# Nanobody binder against *Acidisoma* hydroxyisourate hydrolase

Target, hydroxyisourate hydrolase: MSADATKGRLSLHVLDTARGRAGDGLAFTLARIDAAGDRVMLGHWMTDEGGRWLLDQTVIPLEAATYEVVFEADAYQRRLGQDSFYDRIAIRFRVTEPSGHYHIPLILSPYGYSTYRGG

Starting nanobody (VHH), numbered straight along the chain: QVQLQESGGGLVQAGGSLRLSCTYSGQTSNIILLGWFRQAPGKERETVATILASNGRTQYADAVKGRFTISRDNAKDTVYLEMNSLKPEDTAVYYCASFNTTRSNDFEENWGQGTQVTVSS

Co-folded model of the target and the binder:
Amino acid sequence: MSADATKGRLSLHVLDTARGRAGDGLAFTLARIDAAGDRVMLGHWMTDEGGRWLLDQTVIPLEAATYEVVFEADAYQRRLGQDSFYDRIAIRFRVTEPSGHYHIPLILSPYGYSTYRGG
Amino acid sequence: QVQLQESGGGLVQAGGSLRLSCTYSGQTSNIILLGWFRQAPGKERETVATILASNGRTQYADAVKGRFTISRDNAKDTVYLEMNSLKPEDTAVYYCASFNTTRSNDFEENWGQGTQVTVSS
Repeated sequence: MSADATKGRLSLHVLDTARGRAGDGLAFTLARIDAAGDRVMLGHWMTDEGGRWLLDQTVIPLEAATYEVVFEADAYQRRLGQDSFYDRIAIRFRVTEPSGHYHIPLILSPYGYSTYRGG
Repeated sequence: QVQLQESGGGLVQAGGSLRLSCTYSGQTSNIILLGWFRQAPGKERETVATILASNGRTQYADAVKGRFTISRDNAKDTVYLEMNSLKPEDTAVYYCASFNTTRSNDFEENWGQGTQVTVSS
């Protein structure tokens, strides 16, 4: 089934600045934050060879809610032979219109990161 | 888009030094990261050194730490790789690359054509 025209997108893209390449195989979890502020865990995944991930809405529909992505930065860096300053990187964001496109880049450096809403 | 052109490659004896230059042009205000990469025959391309556009912080592959230095001259739109104490295993085509934001606030990579470095024993 192709995506419904009313369905939005939630996607991630990771750049590994220390190595000058896509953040391939960076594990993360996704949660929805409920009214009490508790995490409702939706699943865990890894970025692909291009450092990308796209939510499969046939499995998990995108809803109007606050979401949290938690990247396993330490596990990623240790797999690649490096110590990590960050154990995890948590990014909390709102989806107000479930039909919207929510693209979340992560620019990952050893001692800093940037994230923002892309297009 | 960013266009990149490497120069400065050549033949050098082990223990010698070489400086590579990479001039870049185009939409250079969108650059996040510049880097040097290399590919030896029969091997995958590997990272040599990177430099962040925002603060100039550098990172190096373990194999080149203490021997190679990446630097950037913003006035000349040029990134350099100073290579010292060269070894035959440094023989490769060296590429310059940039990683920059796009109009959709994603990021993309642009690559030069490469310059050959050959280190003889």

Every structure and binding outcome on this page was computed, with binding judged from the predicted interfaces; nothing was measured.

## CDR2 by the T17 loop

Round 1 tested L52E, and the mutation was predicted to weaken binding to the target. The running best stayed as it was. L52 sits in CDR2, where its side chain rested against the target's T17. With glutamate there, the model no longer gave a dependable placement. Swapping a greasy side chain for a charged one probably cost the contact with T17, with nothing reliable in return.

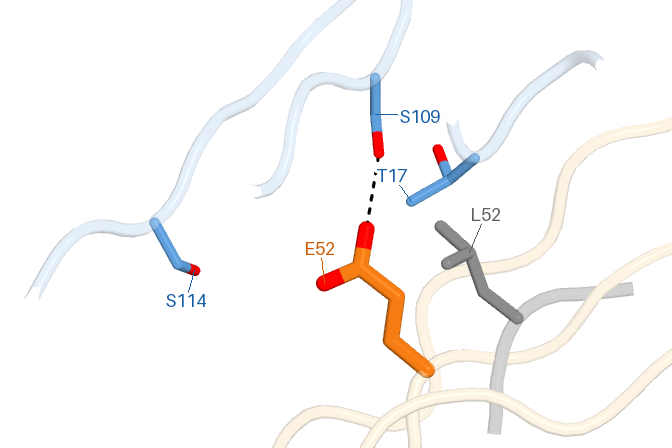
Close-up of L52E, with the old side chain in gray, the new one in orange and the target's T17, S109 and S114 in blue. In every panel, a dashed line is a polar contact in that particular model; only those that persist from model to model count as bonds in the text.

Round 2 combined T50E + T101P + S104L + F107H. With these mutations, binding was predicted to come out far weaker than for the running best, which was kept. In CDR2, the T50 side chain had hydrogen-bonded to the backbone of the target's T17 and A18. In CDR3, S104 paired backbone to backbone with G119, F107 lay against H13, V14, L15 and I107, and T101 only grazed Y116. None of the replacements could be placed with confidence. Putting histidine where phenylalanine met a largely hydrophobic patch may have hurt, but the round cannot separate the mutations.

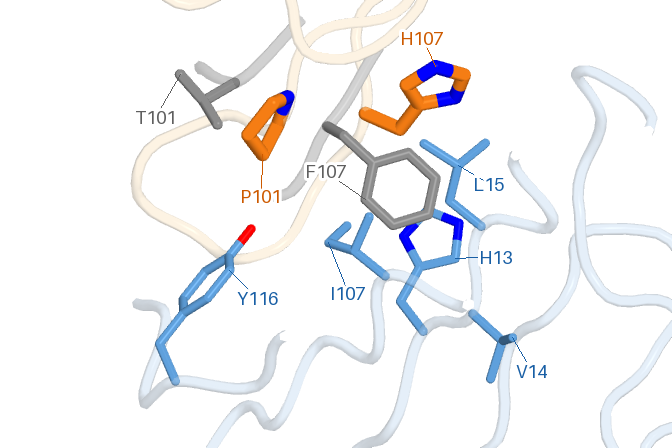
Close-up of F107H and T101P, laid onto the earlier design's pose, with target residues H13, V14, L15, I107 and Y116.

Round 3, R57Y, binder against the target: no real change predicted from the running best, so the mutation was not carried forward. R57, also in CDR2, had only a glancing contact with the target's Y111, and tyrosine did no more. A side chain this marginal to the interface probably has little to gain or lose.

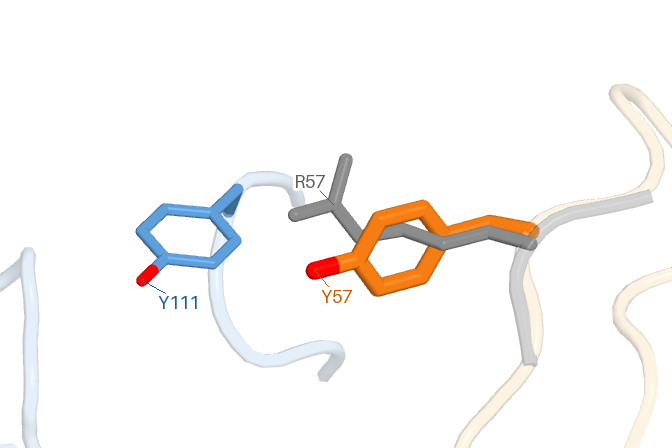
Close-up of R57Y beside the target's Y111.

## CDR1 and CDR3 over the target's strands

The predicted binding outcome for round 4, I32Q + N105T, with the running best as the point of comparison, was a heavy loss, and the design was dropped. I32 in CDR1 packed on the target's L15 and I107. N105 in CDR3 made a backbone hydrogen bond to Y116 and leaned on Y116 and G118. Neither new residue settled into a trustworthy position. Polar glutamine is likely a poor match for L15 and I107, though the threonine may share the blame.

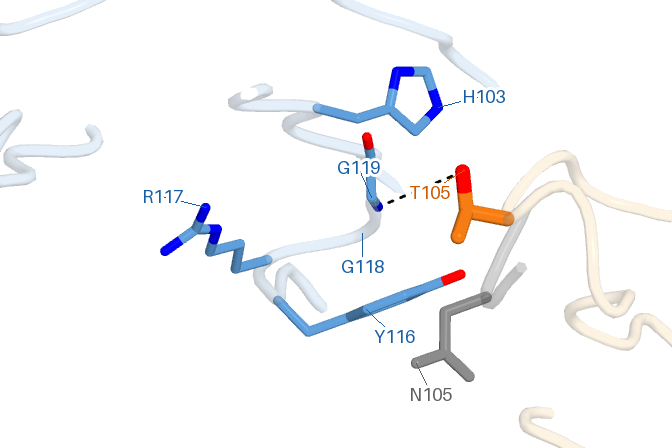
Close-up of N105T, with target residues H103, Y116, R117, G118 and G119.

Round 5 took L33H + F99Y + S104G + D106F. So, this variant versus the running best: it was predicted to bind far more weakly, and the running best stood. L33 in CDR1 had packed on the target's T17, and F99 in CDR3 on L15, G20 and R21. S104 held its backbone pairing with G119. D106 hydrogen-bonded to H13 and H103 and formed a salt bridge with R52. All of this became uncertain in the model. Phenylalanine cannot replace the negative charge of D106, a plausible part of the loss, but the mutations were not tested apart.

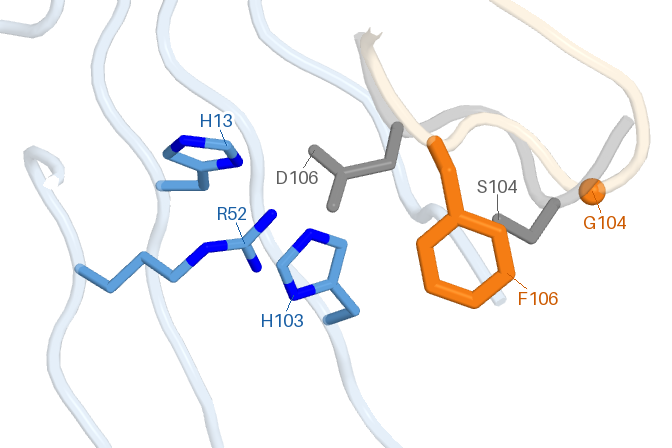
Close-up of D106F and S104G, laid onto the earlier design's pose, with target residues H13, R52 and H103.

## Position 105 facing Y116

Binding was evaluated computationally for round 6, N105G, which was predicted to help. G105 became part of the running best. The backbone hydrogen bond from position 105 to the target's Y116 survived, while the asparagine side chain's packing on Y116 and G118 disappeared. Nearby, D106 also lost its packing on H103 but kept its polar contacts. The contacts alone do not explain a gain. Glycine, having no side chain, may simply let this stretch of CDR3 sit more comfortably.

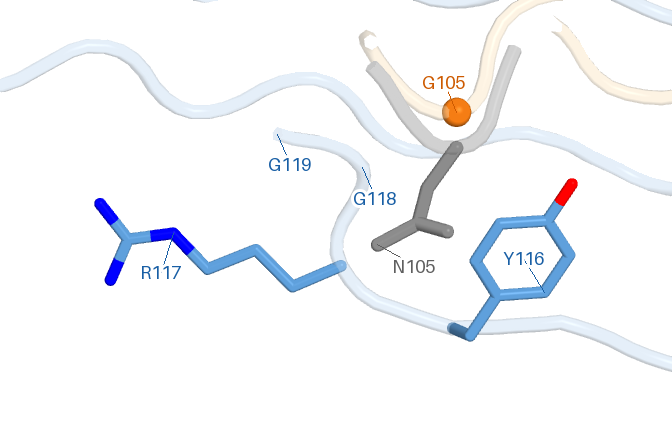
Close-up of N105G, with target residues Y116, R117, G118 and G119.

## CDR1 against L15, T17 and I107

Round 7 tested L33Q, a mutation predicted to weaken binding to the target severely. The running best was unchanged. L33 had packed on the target's T17, and the model could not place the glutamine reliably. As this was the only mutation, the predicted loss belongs to it. Leucine's hydrophobic side chain probably suits this spot better than a polar one.

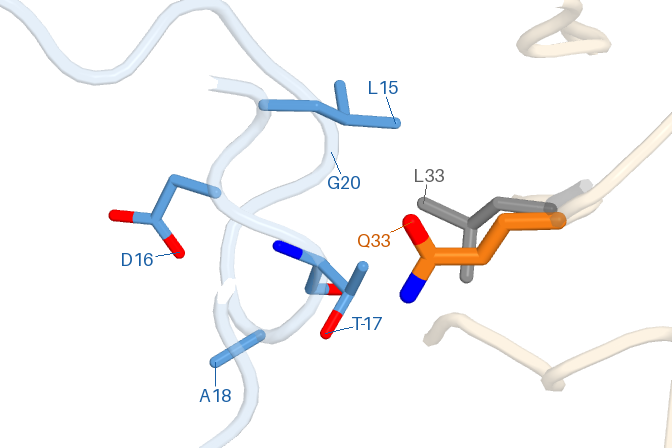
Close-up of L33Q, laid onto the earlier design's pose, with target residues L15, D16, T17, A18 and G20.

With round 8's I32M, binding was predicted to come out far weaker than for the running best, and I32 was retained. Isoleucine had packed on the target's L15 and I107, whereas methionine found no dependable position. Both side chains are hydrophobic, so lost greasiness cannot be the reason. The different shape of methionine may be, since it is longer and unbranched.

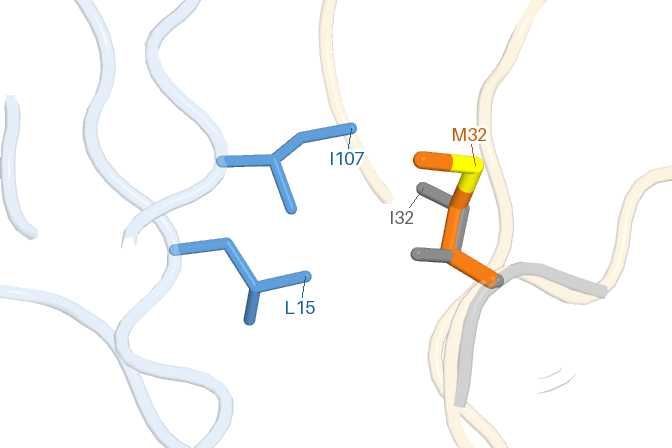
Close-up of I32M, laid onto the earlier design's pose, with target residues L15 and I107.

## CDR3 from H13 to Y116

Round 9, G105M + F107I, binder against the target: a large predicted regression from the running best, which was kept. G105 had offered its backbone hydrogen bond to the target's Y116, and F107 had covered H13, V14, L15, P105 and I107. Neither replacement was placed with confidence. Isoleucine is smaller than phenylalanine and lacks its aromatic ring, so it may cover that patch less well. The methionine at 105 could matter just as much.

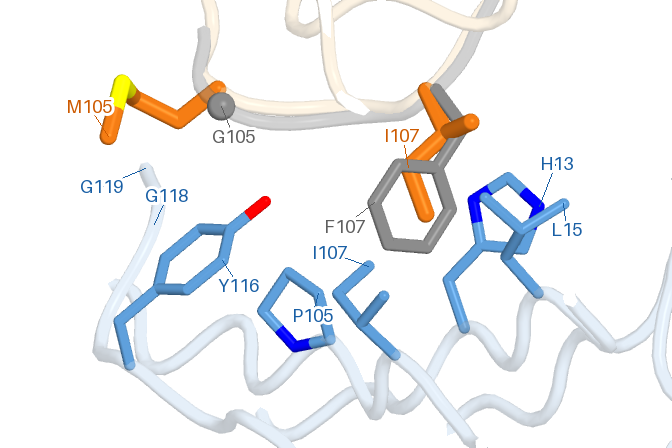
Close-up of F107I and G105M, with target residues H13, L15, P105, I107, Y116, G118 and G119.

The predicted binding outcome for round 10, F99G + R103L + S104T + D106H, with the running best as the point of comparison, was a large loss. Nothing was carried forward. F99 had packed on the target's L15 and G20, S104 had paired with the backbone of G119, and D106 had engaged H13, H103 and R52. R103 had only skimmed G119. The new contacts could not be modelled reliably. Glycine removes the whole aromatic side chain at 99, and histidine removes the acid at 106; either could contribute.

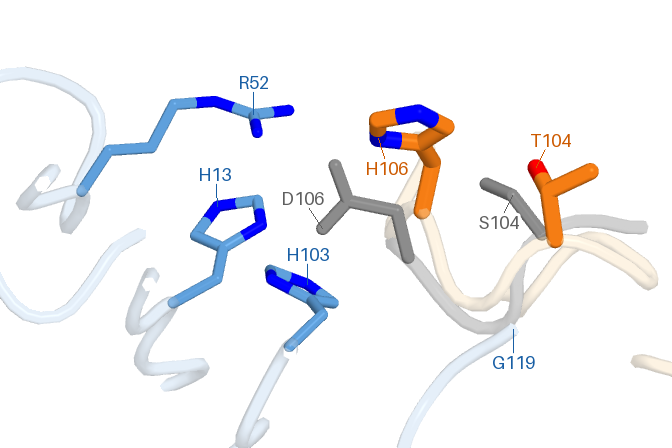
Close-up of D106H and S104T, laid onto the earlier design's pose, with target residues H13, R52, H103 and G119.

Round 11 changed D106 alone. So, the D106L variant versus the running best: the variant was predicted to bind more weakly, and aspartate stayed. The hydrogen bonds to the target's H13 and H103 and the salt bridge with R52 were gone, leaving leucine packed on H13. F107 gained a backbone hydrogen bond to H13, but G105 lost its own to Y116. The likeliest reason is the missing negative charge, which leucine's hydrophobic contact did not make up for.

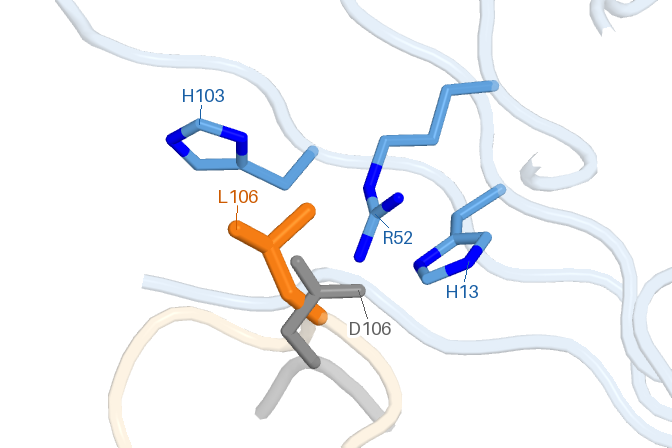
Close-up of D106L, with target residues H13, R52 and H103.

## CDR3 at G20, Y116 and beyond

Binding was evaluated computationally for round 12, F99W + T101I, which was predicted to help. Both mutations entered the running best. W99 kept the packing of F99 on the target's L15 and G20. At 101, the threonine had hardly met Y116, while isoleucine packed against it. T50 also gained a hydrogen bond from its side chain to the backbone of A18. More hydrophobic surface against Y116 is a reasonable explanation, but the share owed to tryptophan is unknown.

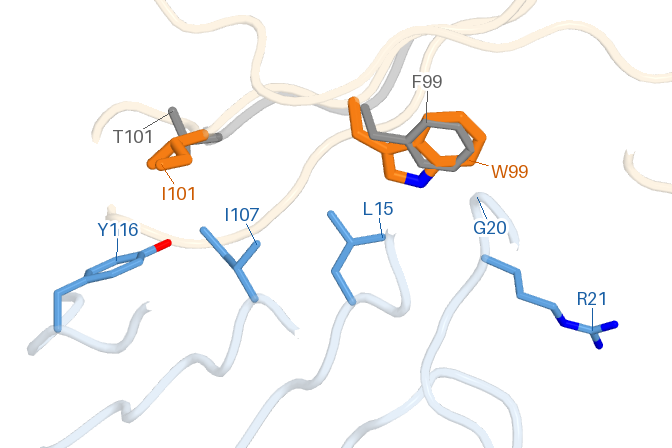
Close-up of F99W and T101I, with target residues L15, G20, R21, I107 and Y116.

Round 13 tested E109R, predicted to leave binding to the target about unchanged, so it was not adopted. Position 109, late in CDR3, had no lasting contact with the target before or after. The model did show a new backbone hydrogen bond from the binder's R45 to the target's R21, without a clear benefit. Reversing the charge probably matters little where the side chain touches nothing.

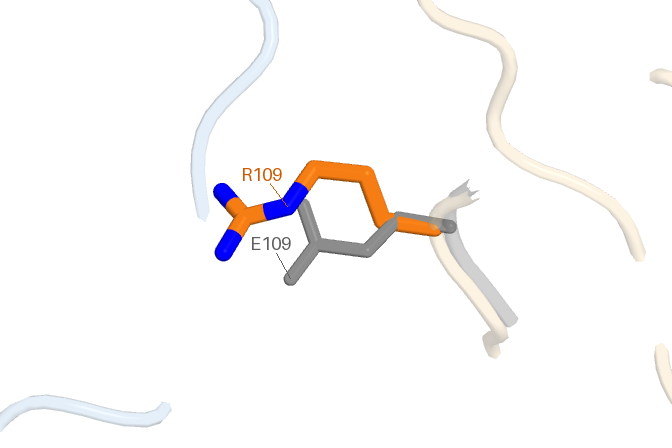
Close-up of E109R, with no target residue close enough to be drawn.

## CDR1 and CDR3 in combination

With round 14's L33M + I101Y + D106Q + F107Y, binding was predicted to come out far weaker than for the running best, which remained in place. The mutations disturbed L33's packing on the target's T17, I101's on Y116, D106's polar and charged contacts with H13, H103 and R52, and F107's broad cover from H13 to I107. No new side chain had a dependable pose. Glutamine is polar but uncharged, so it cannot keep the salt bridge with R52. That may explain part of the loss.

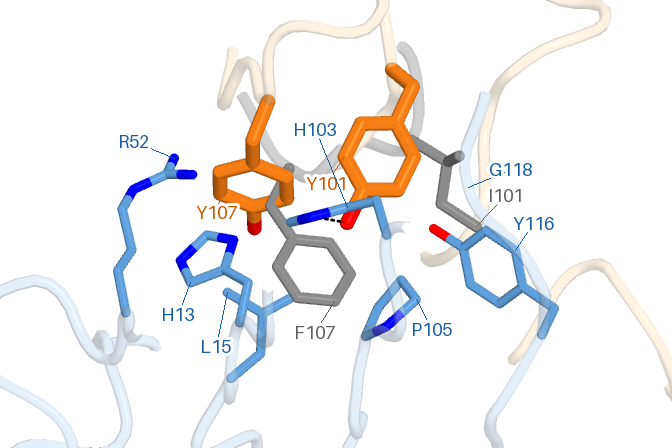
Close-up of F107Y and I101Y, with target residues H13, L15, R52, H103, P105, Y116 and G118.

Round 15, L33S + S104Q + G105F + F107Q, binder against the target: another large predicted regression from the running best, and none of it was kept. The packing of L33 on the target's T17 and of F107 on H13, V14, L15, P105 and I107 could no longer be relied on. Nor could the backbone bonds from 104 to G119 and from 105 to Y116. Two hydrophobic side chains had become polar at hydrophobic contacts, a likely contributor, though the round isolates nothing.

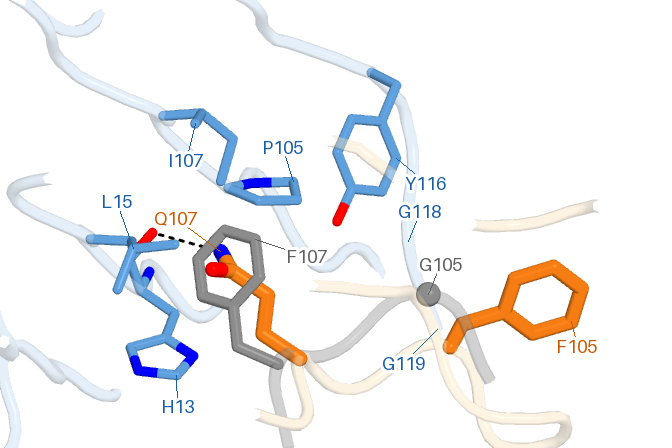
Close-up of F107Q and G105F, with target residues H13, L15, P105, I107, Y116, G118 and G119.

## CDR2 at T17 and CDR3 at G119

The predicted binding outcome for round 16, N30S + L52E + R57Y + S104D, with the running best as the point of comparison, was a gain. All these mutations were carried forward. E52 now hydrogen-bonded to the target's T17 and S109 while still packing on T17. D104 kept the backbone pairing with G119, and W99 extended its packing to A22. R45 gained a backbone hydrogen bond to R21. Positions 30 and 57 made no steady contact. The new polar contacts of E52 are a plausible source of the gain, yet L52E alone had looked worse in the starting design, so its value seems to depend on its surroundings.

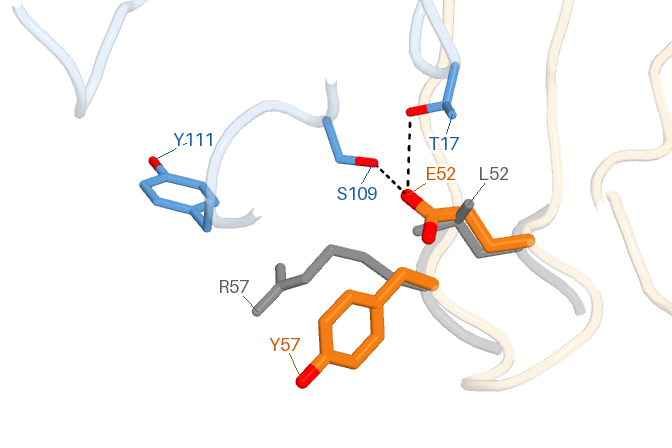
Close-up of L52E and R57Y, with target residues T17, S109 and Y111.

## CDR3 across G20, H103 and Y116

Round 17 combined L33I + D104Q + G105F + D106N. So, this variant versus the running best: it was predicted to bind far more weakly, and the running best held. Much of the interface survived. I33 still packed on the target's T17, Q104 kept its backbone pairing with G119, and F105 kept the backbone bond to Y116 while adding packing on Y116 and G118. F107 even gained contact with L106. N106, however, lost the hydrogen bonds to H13 and H103 and the salt bridge with R52. Loss of the acid's charge is the likeliest culprit, though not an isolated one.

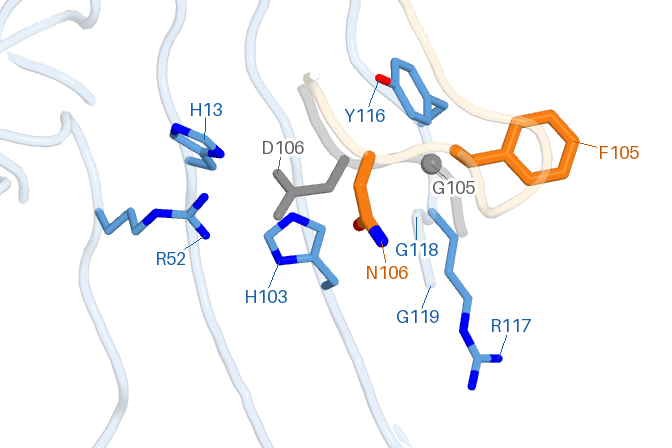
Close-up of G105F and D106N, with target residues H13, R52, H103, Y116, R117, G118 and G119.

Binding was evaluated computationally for round 18, W99F + F107Q, which was predicted to hurt it badly. The running best was retained. W99 had packed on the target's L15, G20, R21 and A22 and hydrogen-bonded to the backbone of G20; F99 kept only L15 and G20. Q107 gained a hydrogen bond to the backbone of H13 but lost the packing on V14, L15 and P105. R45's bond to R21 vanished as well. Smaller, less hydrophobic cover probably explains the loss, without showing which mutation cost more.

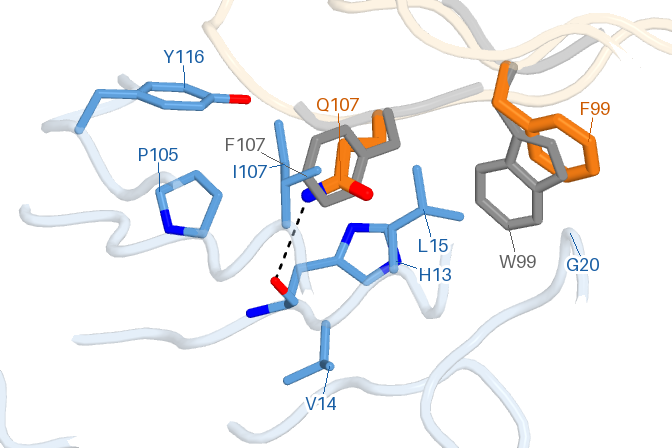
Close-up of F107Q and W99F, with target residues H13, V14, L15, G20, P105, I107 and Y116.

## The overall best design

The best design was the one from round 16, carrying N30S + L52E + R57Y + F99W + T101I + S104D + N105G. It was predicted to bind far better than the starting nanobody, with moderate confidence in its modelled interface.

Final nanobody: QVQLQESGGGLVQAGGSLRLSCTYSGQTSSIILLGWFRQAPGKERETVATIEASNGYTQYADAVKGRFTISRDNAKDTVYLEMNSLKPEDTAVYYCASWNITRDGDFEENWGQGTQVTVSS

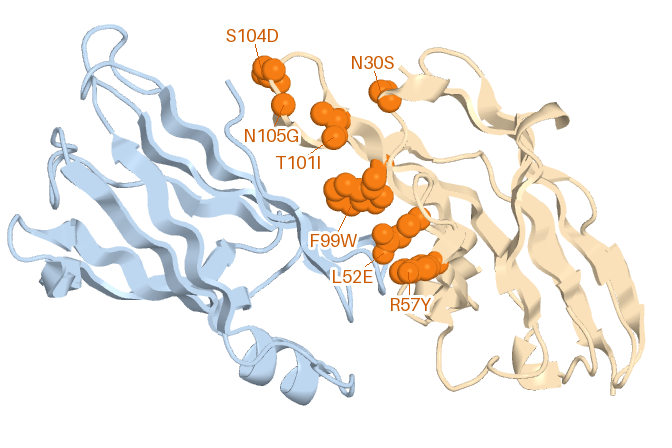
The whole final complex, with the target in pale blue, the binder in pale orange and the side chains that differ from the start as orange spheres.

## What this target wants from a binder

The predictions favor a hydrophobic core flanked by one well-placed acid. In CDR1, keep I32 against the target's L15 and I107, and L33 against T17. I32M and L33Q each looked very costly alone, so even a hydrophobic swap at 32 is risky.

In CDR3, the predictions favor aspartate at 106, facing H13, H103 and R52. D106L was worse by itself, and every other replacement there came in a losing combination. Phenylalanine at 107 looks best for the patch from H13 to I107; histidine, isoleucine, tyrosine and glutamine all appeared in losing rounds, but never alone. A large aromatic at 99, preferably tryptophan, and isoleucine at 101 against Y116 are also favored, with their separate effects unresolved.

Glycine at 105 was favored on its own, and larger residues there appeared only in losing combinations. At 104, aspartate belongs to the best design, but the backbone pairing with G119 also occurred with serine and glutamine, so that contact does not depend on aspartate.

In CDR2, glutamate at 52 can reach T17 and S109, but its benefit appears to depend on context. Positions 57 and 109 look tolerant, and offer little to gain by themselves. Above all, the predictions advise against removing the charge at 106 or placing polar side chains at 32, 33 and 107.